# Side-chain substitutions in a minibinder against an Hsp90 activator homologue

The target is Activator of Hsp90 ATPase homologue 1/2-like C-terminal domain-containing protein.

Target sequence: MEKSRFEVTINASPEKVWAVLWGDDTYPQWTAAFSPDSRAETDWKKGSKVLFLDASNQGMVSRIAENIPYKFLSIEHLGELRNGIEDTESERVKAWAGAHENYTLKEIDGQTLLVIDMDINDEFAAMFNEIWPKALVKVKEIAEG

Starting binder, the first reference: MSYLDLSPRERRERDRREHAEFMRRFHAEAVRRFGEEWEEAVREVAGDRGVEAISAKHLLFLPMALEAAR

Computed backbone of the complex, before any changes:
């Protein structure tokens, strides 16, 4: 599976950037580029399930593969949630289940370098090149404000 | 204009507009490549709500599934 990498340098501490990424109030703000009114339902602990949901409670079933606070969060996407039913087993889901979305924060010269690594296919990678920068600008603006 | 300069209502309006615009472009490209297979996948994921109701992250994986089936 082809991988993509996105980066932004943010003039704020890793602790502040982390809070913006995963805070209940700020998460839907920066993720709105992907889907309006998005939320995550999870306790954020390593090994726990996370549901990434829209306002109609449809979305993604994932797990927290790793959580090193203020440094690294790894999300493994497992399947879909549709009408209250989790699908982690169908052939459609199996084509991509196990794909990771990783967030790395490094403090460099008083700033935070935020790096996103994720599995995507090449056919549509160019279209997602335009979404991630918009989302990361929102993270940067919120964290720096 | 910075995102933070917008009111909460203005932020939600911009976010919805940008999402809808991206979804239309993504949908058009997916229809070009997959035709009816794409339309069926959208109905399975979104039911009657259509493609605009599906998150961009969720949509990232649908083309992968269709390509793998070929």
């Amino acid at each position: 599976m082809e991988k993509s990498r996105f980066e932004v340098t943010i003039n704020a501490s890793p602790e502040k950037v982390w809070a913006v990424l995963w805070g209940d109030d700020t998460y839907p703000q920066w993720t709105a580029a992907f889907s309006p009114d998005s939320r995550a339902e999870t306790d954020w602990k390593k090994g726990s399930k996370v549901l990434f949901l829209d306002a109609s409670n449809q979305g993604m079933v994932s797990r927290i593969a790793e959580n090193i606070p203020y440094k690294f969060l790894s999300i493994e996407h497992l399947g879909e949630l549709r009408n209250g039913i989790e699908d982690t087993e169908s052939e459609r889901v199996k084509a991509w289940a196990g794909a990771h979305e990783n967030y790395t924060l490094k403090e460099i010269d008083g700033q935070t370098l935020l790096v996103i690594d994720m599995d995507i296919n090449d056919e549509f990678a160019a279209m997602f090149n335009e979404i991630w920068p918009k989302a990361l600008v929102k993270v940067k603006e919120i964290a720096e404000g | 204009m910075s995102y933070l300069d917008l009111s909460p209502r203005e932020r939600r309006e911009r976010d919805r507009r940008e999402h809808a615009e991206f979804m239309r472009r993504f949908h058009a490209e997916a229809v070009r490549r997959f035709g009816e297979e794409w339309e069926e996948a959208v109905r399975e994921v979104a039911g009657d709500r259509g493609v605009e109701a599906i998150s961009a992250k969720h949509l990232l994986f649908l083309p992968m599934a269709l390509e793998a089936a070929r």

All structures and binding outcomes here are predictions drawn from a modelled interface, not measurements.

## The N-terminal loop and helix 3

Round 1 tests L4R+A53L. Binder Leu4 rests on target Glu141 and Ile142, while Ala53 grazes target Asp54. With both substitutions in place, the binder is predicted to match the reference, which is retained. Arg4 and Leu53 make only marginal contact, which may explain the lack of benefit.

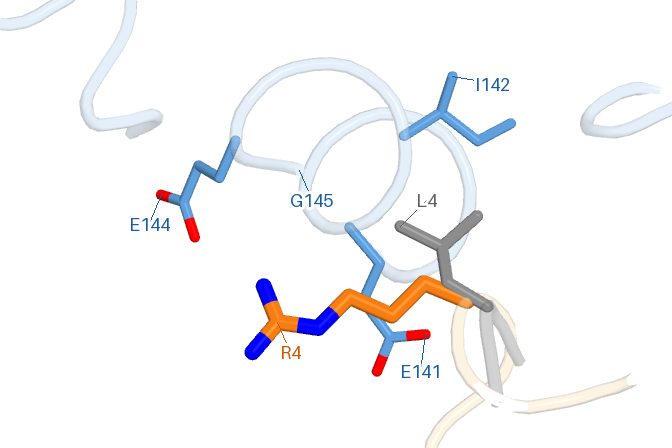
L4R beside target Glu141 and Ile142, with the old side chain gray, the new one orange and target residues blue. The close-ups each come from a single predicted structure, whose polar contacts are dashed; a bond that most other predictions lack is treated as absent in the text.

Round 2 introduces H58R at a histidine that touches target Met60 and hydrogen-bonds to Glu80. Predicted binding is on par with the reference. Arg58 keeps the Met60 contact and forms a salt bridge with Glu80, apparently exchanging one adequate polar interaction for another.

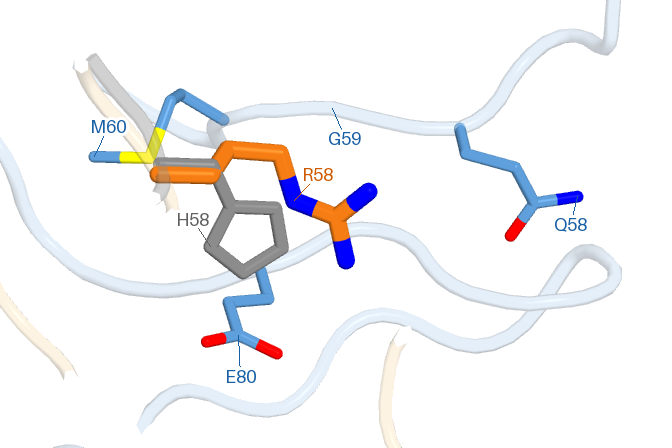
H58R near target Gly59, Met60 and Glu80.

In round 3, P63L replaces a helix 3 proline lying against target Phe124. The model places this variant above the reference, and it becomes the new reference. Leu63 reaches target Met127 as well as Phe124, and binder Lys57 gains contacts while binder Phe26 loses some. Leucine plausibly helps by offering more nonpolar surface and suiting a helix better than proline.

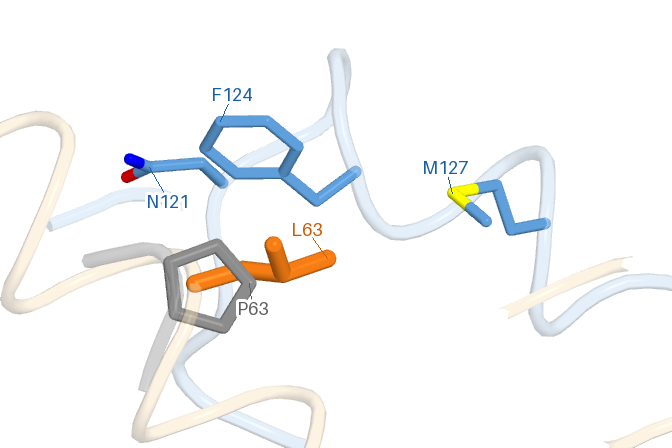
P63L near target Phe124 and Met127.

## Helix 1 and its polar edges

Round 4 makes F34Y at binder Phe34, which now has no stable target contact. With this substitution, we expect steady binding. Tyr34 only brushes target Glu123 and Phe124, probably too lightly to matter.

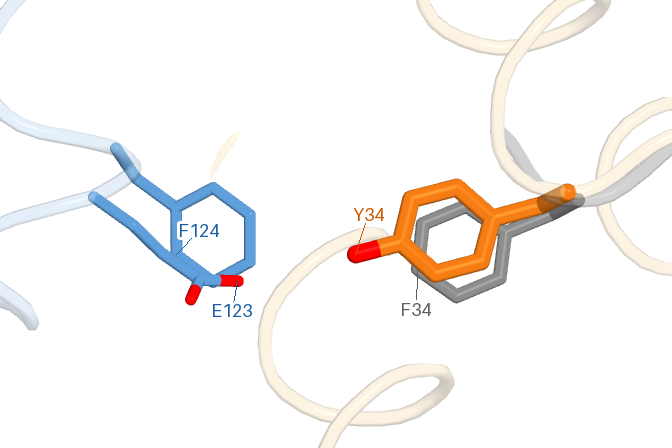
Binder F34Y beside target Glu123 and Phe124.

Round 5 combines H19Y+R33K. Binder His19 hydrogen-bonds to the backbone of target Ala33 and Phe34 and touches Pro36; binder Arg33 pairs with target Glu123 and touches Phe124. So modified, the binder matches the reference in predicted binding. Tyr19 retains the bond to Phe34 and Lys33 the salt bridge, suggesting that both preserve the useful chemistry.

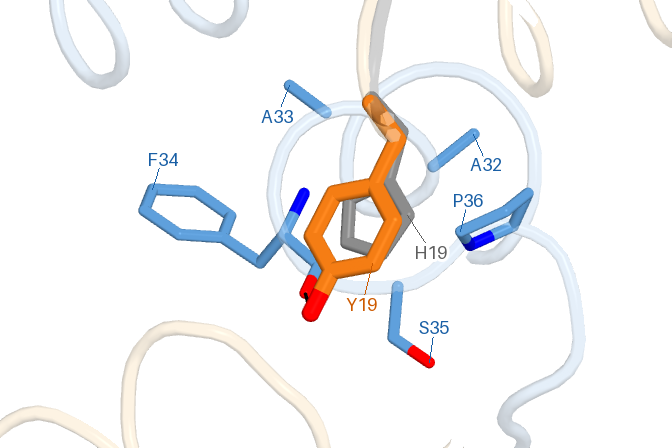
H19Y along target Phe34, Ser35 and Pro36.

## The Trp96 pocket and outlying contacts

Round 6 tests E44D+A56M+F61V. Binder Glu44 pairs with target Arg92, Ala56 shares a backbone hydrogen bond with target Phe34, and Phe61 occupies a pocket of target Met60, His77, Trp96 and Ala99. The variant is predicted to bind more loosely than the reference. Asp44 loses the salt bridge, Met56 bonds to target Ser35 instead, and Val61 no longer reaches His77 or Ala99. An underfilled pocket is a plausible cause, although any of the three could contribute.

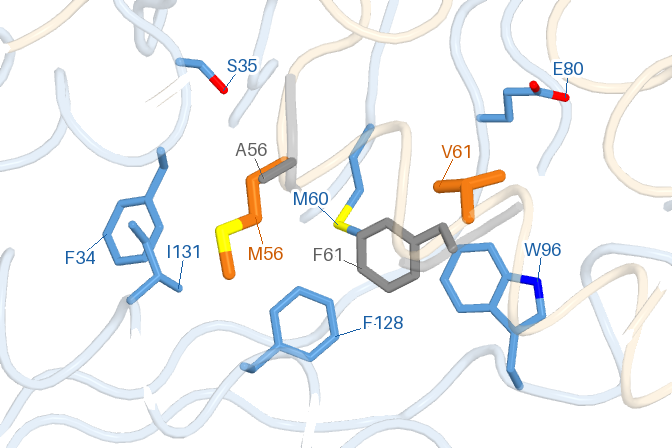
F61V and A56M near target Phe34, Met60 and Trp96, with the old binder laid onto the new pose.

Round 7 makes Y3R+D15E+F61Y. Besides the pocket residue, it alters Tyr3, which contacts target Gln29, Lys138 and Glu141, and Asp15, which touches target Ala32 and pairs with Lys138. Computation places it level with the reference. Arg3 has no lasting contact, but Glu15 keeps the salt bridge and Tyr61 the pocket contacts, which seems sufficient.

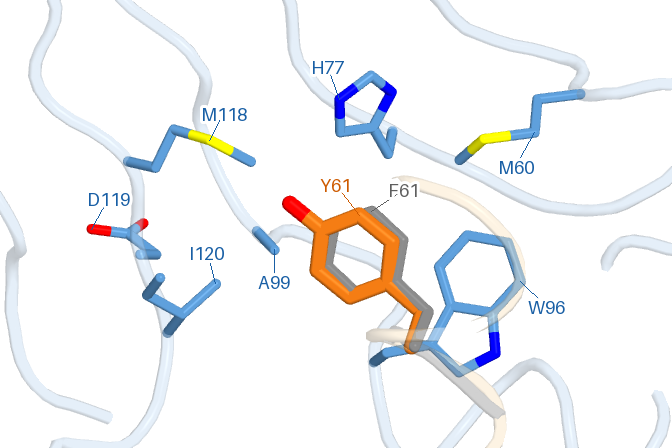
F61Y among target Met60, His77, Trp96 and Ala99.

In round 8, R14N+V45A alters Arg14, which lacks a stable partner, and Val45, which skims target Glu80, Arg82 and Arg92. If we introduce the pair, predicted binding holds steady. Asn14 remains unengaged and Ala45 grazes Arg82, so there is probably little to lose.

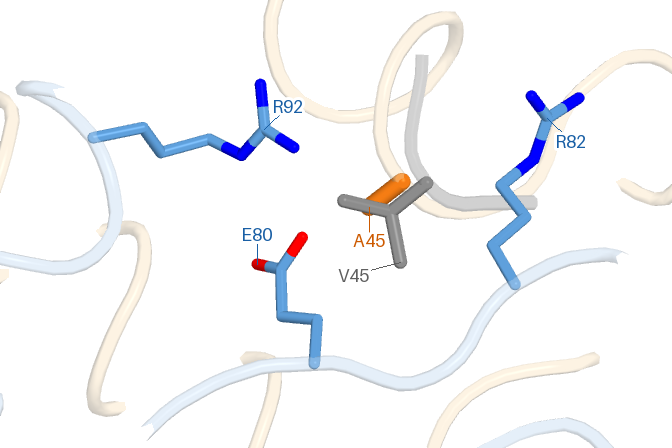
V45A near target Glu80, Arg82 and Arg92.

Round 9 isolates F61Y in the target's Trp96 pocket. With tyrosine in place, the binder is predicted to equal the reference. Tyr61 keeps the phenylalanine's partners and adds target Ile120, so the pocket appears to accept the hydroxyl without rewarding it.

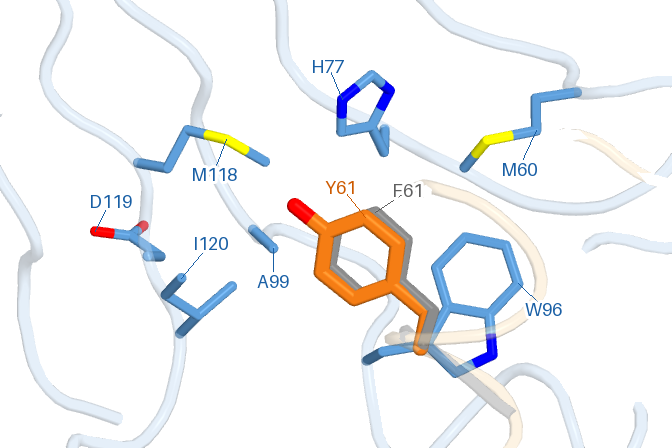
F61Y with target His77, Trp96 and Ile120.

Round 10 tests R11H+V45Y+H58Y. Binder Arg11 hydrogen-bonds to target Gln29, Val45 is peripheral, and His58 contacts target Met60 and Glu80. The predicted outcome is looser binding. Tyr45 settles against target Gln58, Glu80 and Arg82, but His11 loses the Gln29 bond, Tyr58 leaves Met60, and the binder's N-terminal loop sheds contacts. These losses may outweigh the added packing.

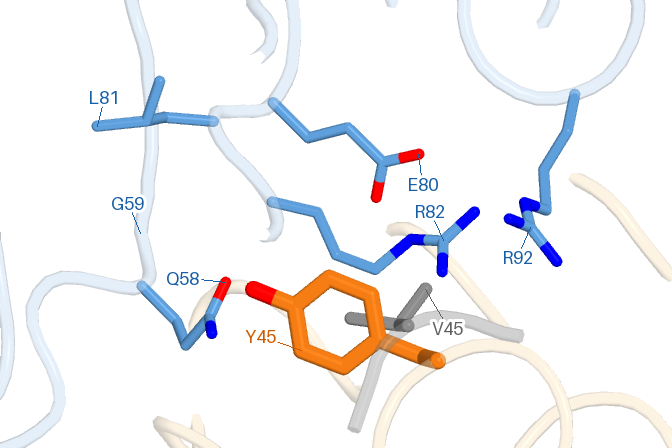
V45Y beside target Gln58, Glu80 and Arg82.

Round 11 applies V45E+A56L+F61K to the peripheral valine, the alanine against target Phe34 and Phe128, and the pocket phenylalanine. The model ranks the variant far below the reference. Glu45 pairs with target Arg82 and Arg92 but approaches the like-charged Glu80, while Leu56 keeps its backbone bond and adds target Ile131. Lys61 lies against target Met60, His77 and Trp96. Removing its charge from water in a largely nonpolar pocket is probably costly, although this effect is not isolated.

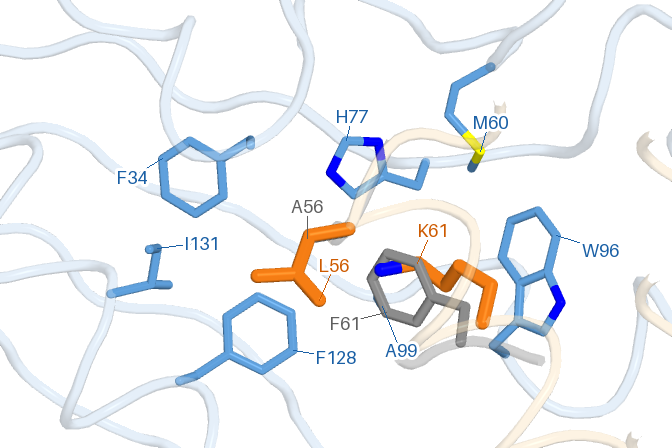
F61K and A56L near target Phe34, Met60, Trp96 and Ile131.

## Around Lys138 and the Pro36 loop

In round 12, R11H+D15L replaces the binder's hydrogen-bond partner for target Gln29 and its salt-bridge partner for target Lys138. If we introduce both, we expect weaker binding. Both interactions disappear, although Leu15 still touches target Ala32, and the binder's N-terminal loop again loses contacts. R11H is shared with round 10 and is therefore suspect, but the missing salt bridge could also be responsible.

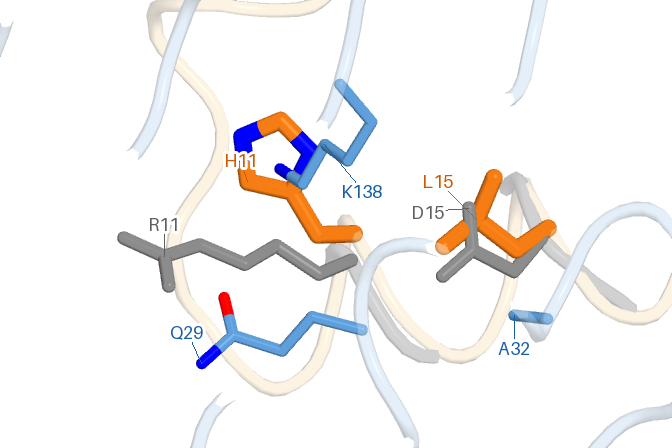
D15L and R11H near target Gln29, Ala32 and Lys138.

Round 13 makes R16F where the arginine grazes target Pro36. With this substitution, the modelled binder performs like the reference. Phe16 lies against target Pro36 and Asp37, while binder Glu29 loses target Met127, perhaps offsetting the gain.

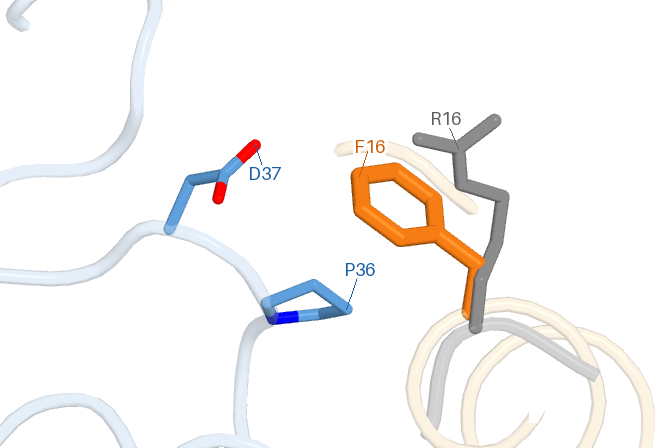
R16F beside target Pro36 and Asp37.

Round 14 combines H19F+F61Y, changing the histidine bonded to the target backbone and the phenylalanine in the pocket. The binder is predicted to be tighter and becomes the reference. Phe19 gives up the hydrogen bonds and lies along target Phe34, Ser35 and Pro36, while Tyr61 again adds target Ile120. Because F61Y alone is neutral, the gain probably reflects ring packing by Phe19, either independently or together with Tyr61.

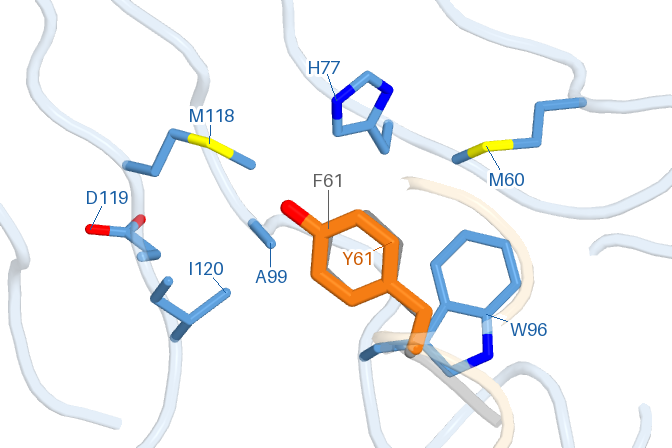
F61Y surrounded by target Met60, His77, Trp96 and Ile120.

## Glu141 and the Met127 helix

Round 15 tests S2R+L4R+F26M. Binder Ser2 hydrogen-bonds to target Glu141, Leu4 touches target Glu141 and Ile142, and Phe26 rests on target Met127. Computation places the variant above the reference, which it replaces. Arg2 has no stable partner, Arg4 forms a backbone hydrogen bond to Glu141, and Met26 stays on Met127. These contacts do not clearly explain the gain, and no single substitution can be credited.

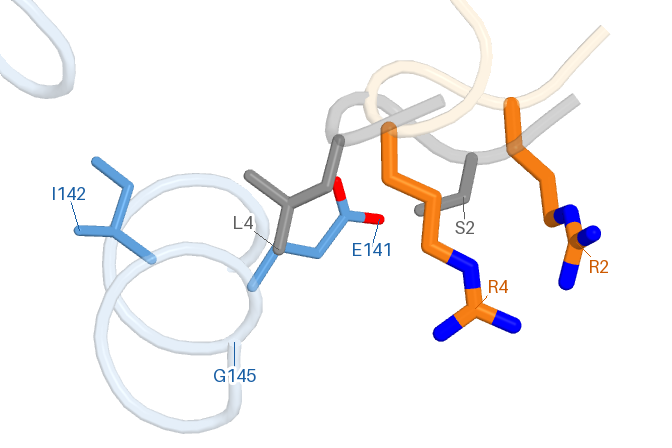
L4R and S2R near target Glu141, Ile142 and Gly145.

Round 16 restores two starting residues through F19H+L63P, where Phe19 lines the target's Pro36 loop and Leu63 touches target Phe124 and Met127. With these reversions, predicted binding holds steady, and the reference keeps Phe19 and Leu63. His19 regains a bond to target Phe34, Pro63 loses Met127, and binder Glu18 recovers a salt bridge with target Lys138. Such compensation may make the earlier gains dependent on the surrounding sequence.

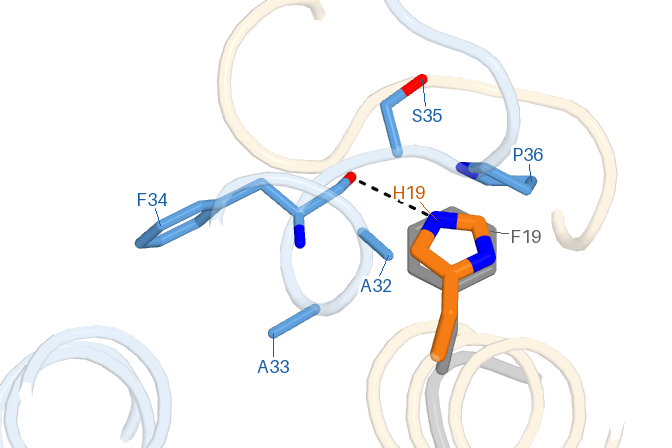
F19H along target Phe34, Ser35 and Pro36.

Round 17 makes F22L+S55Y+L59V. Binder Phe22 covers target Met127, Glu130 and Ile131, whereas Ser55 only brushes target Phe34 and Ser35, and Leu59 target Met127. Carrying all three, the binder is predicted to underperform the reference. Leu22 trades Met127 for target Lys134, Val59 disengages, and Tyr55 meets target Phe34, Phe52 and Met60. Poorer coverage of Met127 may be responsible, as may the bulk of Tyr55.

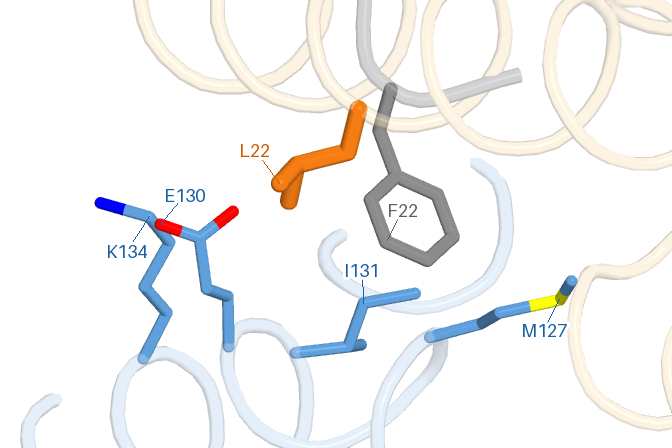
F22L near target Met127, Glu130, Ile131 and Lys134.

Round 18 applies A56L+Y61M to the alanine bonded to target Phe34 and the tyrosine in the pocket. Predicted binding is on par with the reference, which stands. Leu56 keeps the backbone bond and adds target Met127, Phe128 and Ile131, while Met61 retains target Met60 and Trp96 but loses His77 and Ala99. Extra packing at one site may balance a less complete fit at the other.

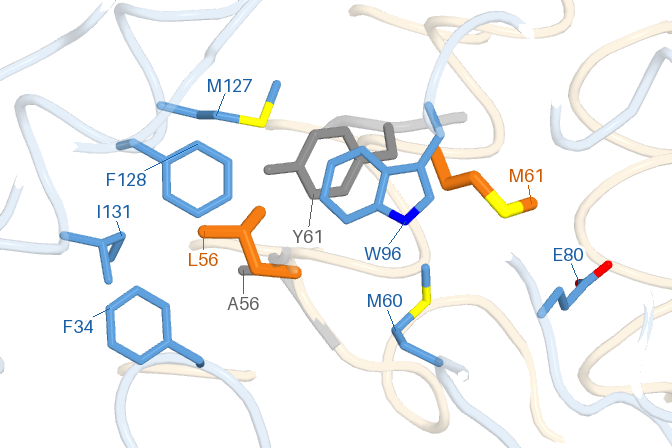
Y61M and A56L near target Phe34, Met60, Trp96 and Phe128.

## The interface as a whole

The best design is the reference from round 15. It carries S2R+L4R+H19F+F26M+F61Y+P63L and is predicted to bind far better than the start, with a confidently modelled interface.

Final binder: MRYRDLSPRERRERDRREFAEFMRRMHAEAVRRFGEEWEEAVREVAGDRGVEAISAKHLLYLLMALEAAR

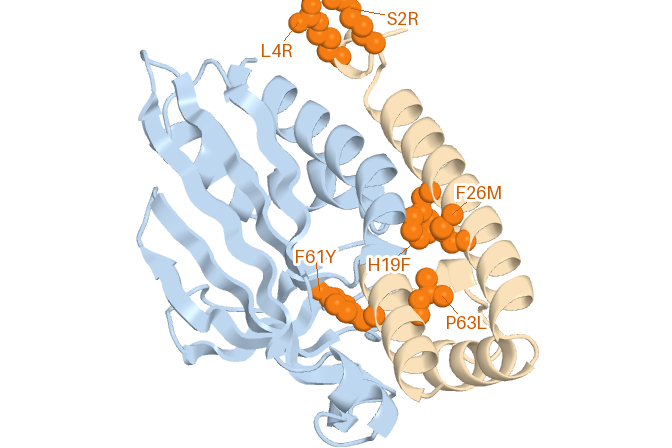
The final complex, with the target pale blue, the binder pale orange and side chains that differ from the start as orange spheres.

The predictions favor a nonpolar core supplied by binder helices 1 and 3. Position 61 suits phenylalanine or tyrosine in the target's Trp96 pocket, with methionine tolerated alongside Leu56. Binder Phe22, Met26, Leu60, Leu63 and Met64 cover the target helix around Phe124 and Met127, and Phe19 lines the target's Pro36 loop. Leu63 and Phe19 each accompany a predicted gain, although their joint reversal is neutral in the final sequence.

Around this core, the favored designs retain acids at binder positions 15 and 44 facing target Lys138 and Arg92, Lys57 facing target Glu101, histidine or arginine at 58 facing target Glu80, and the backbone bond from 56 to target Phe34. The predictions disfavor combinations that put a small or charged residue at 61, shrink Phe22, or replace Arg11 along with other polar anchors. Substitutions at the binder's peripheral positions 14, 16 and 34 make little predicted difference.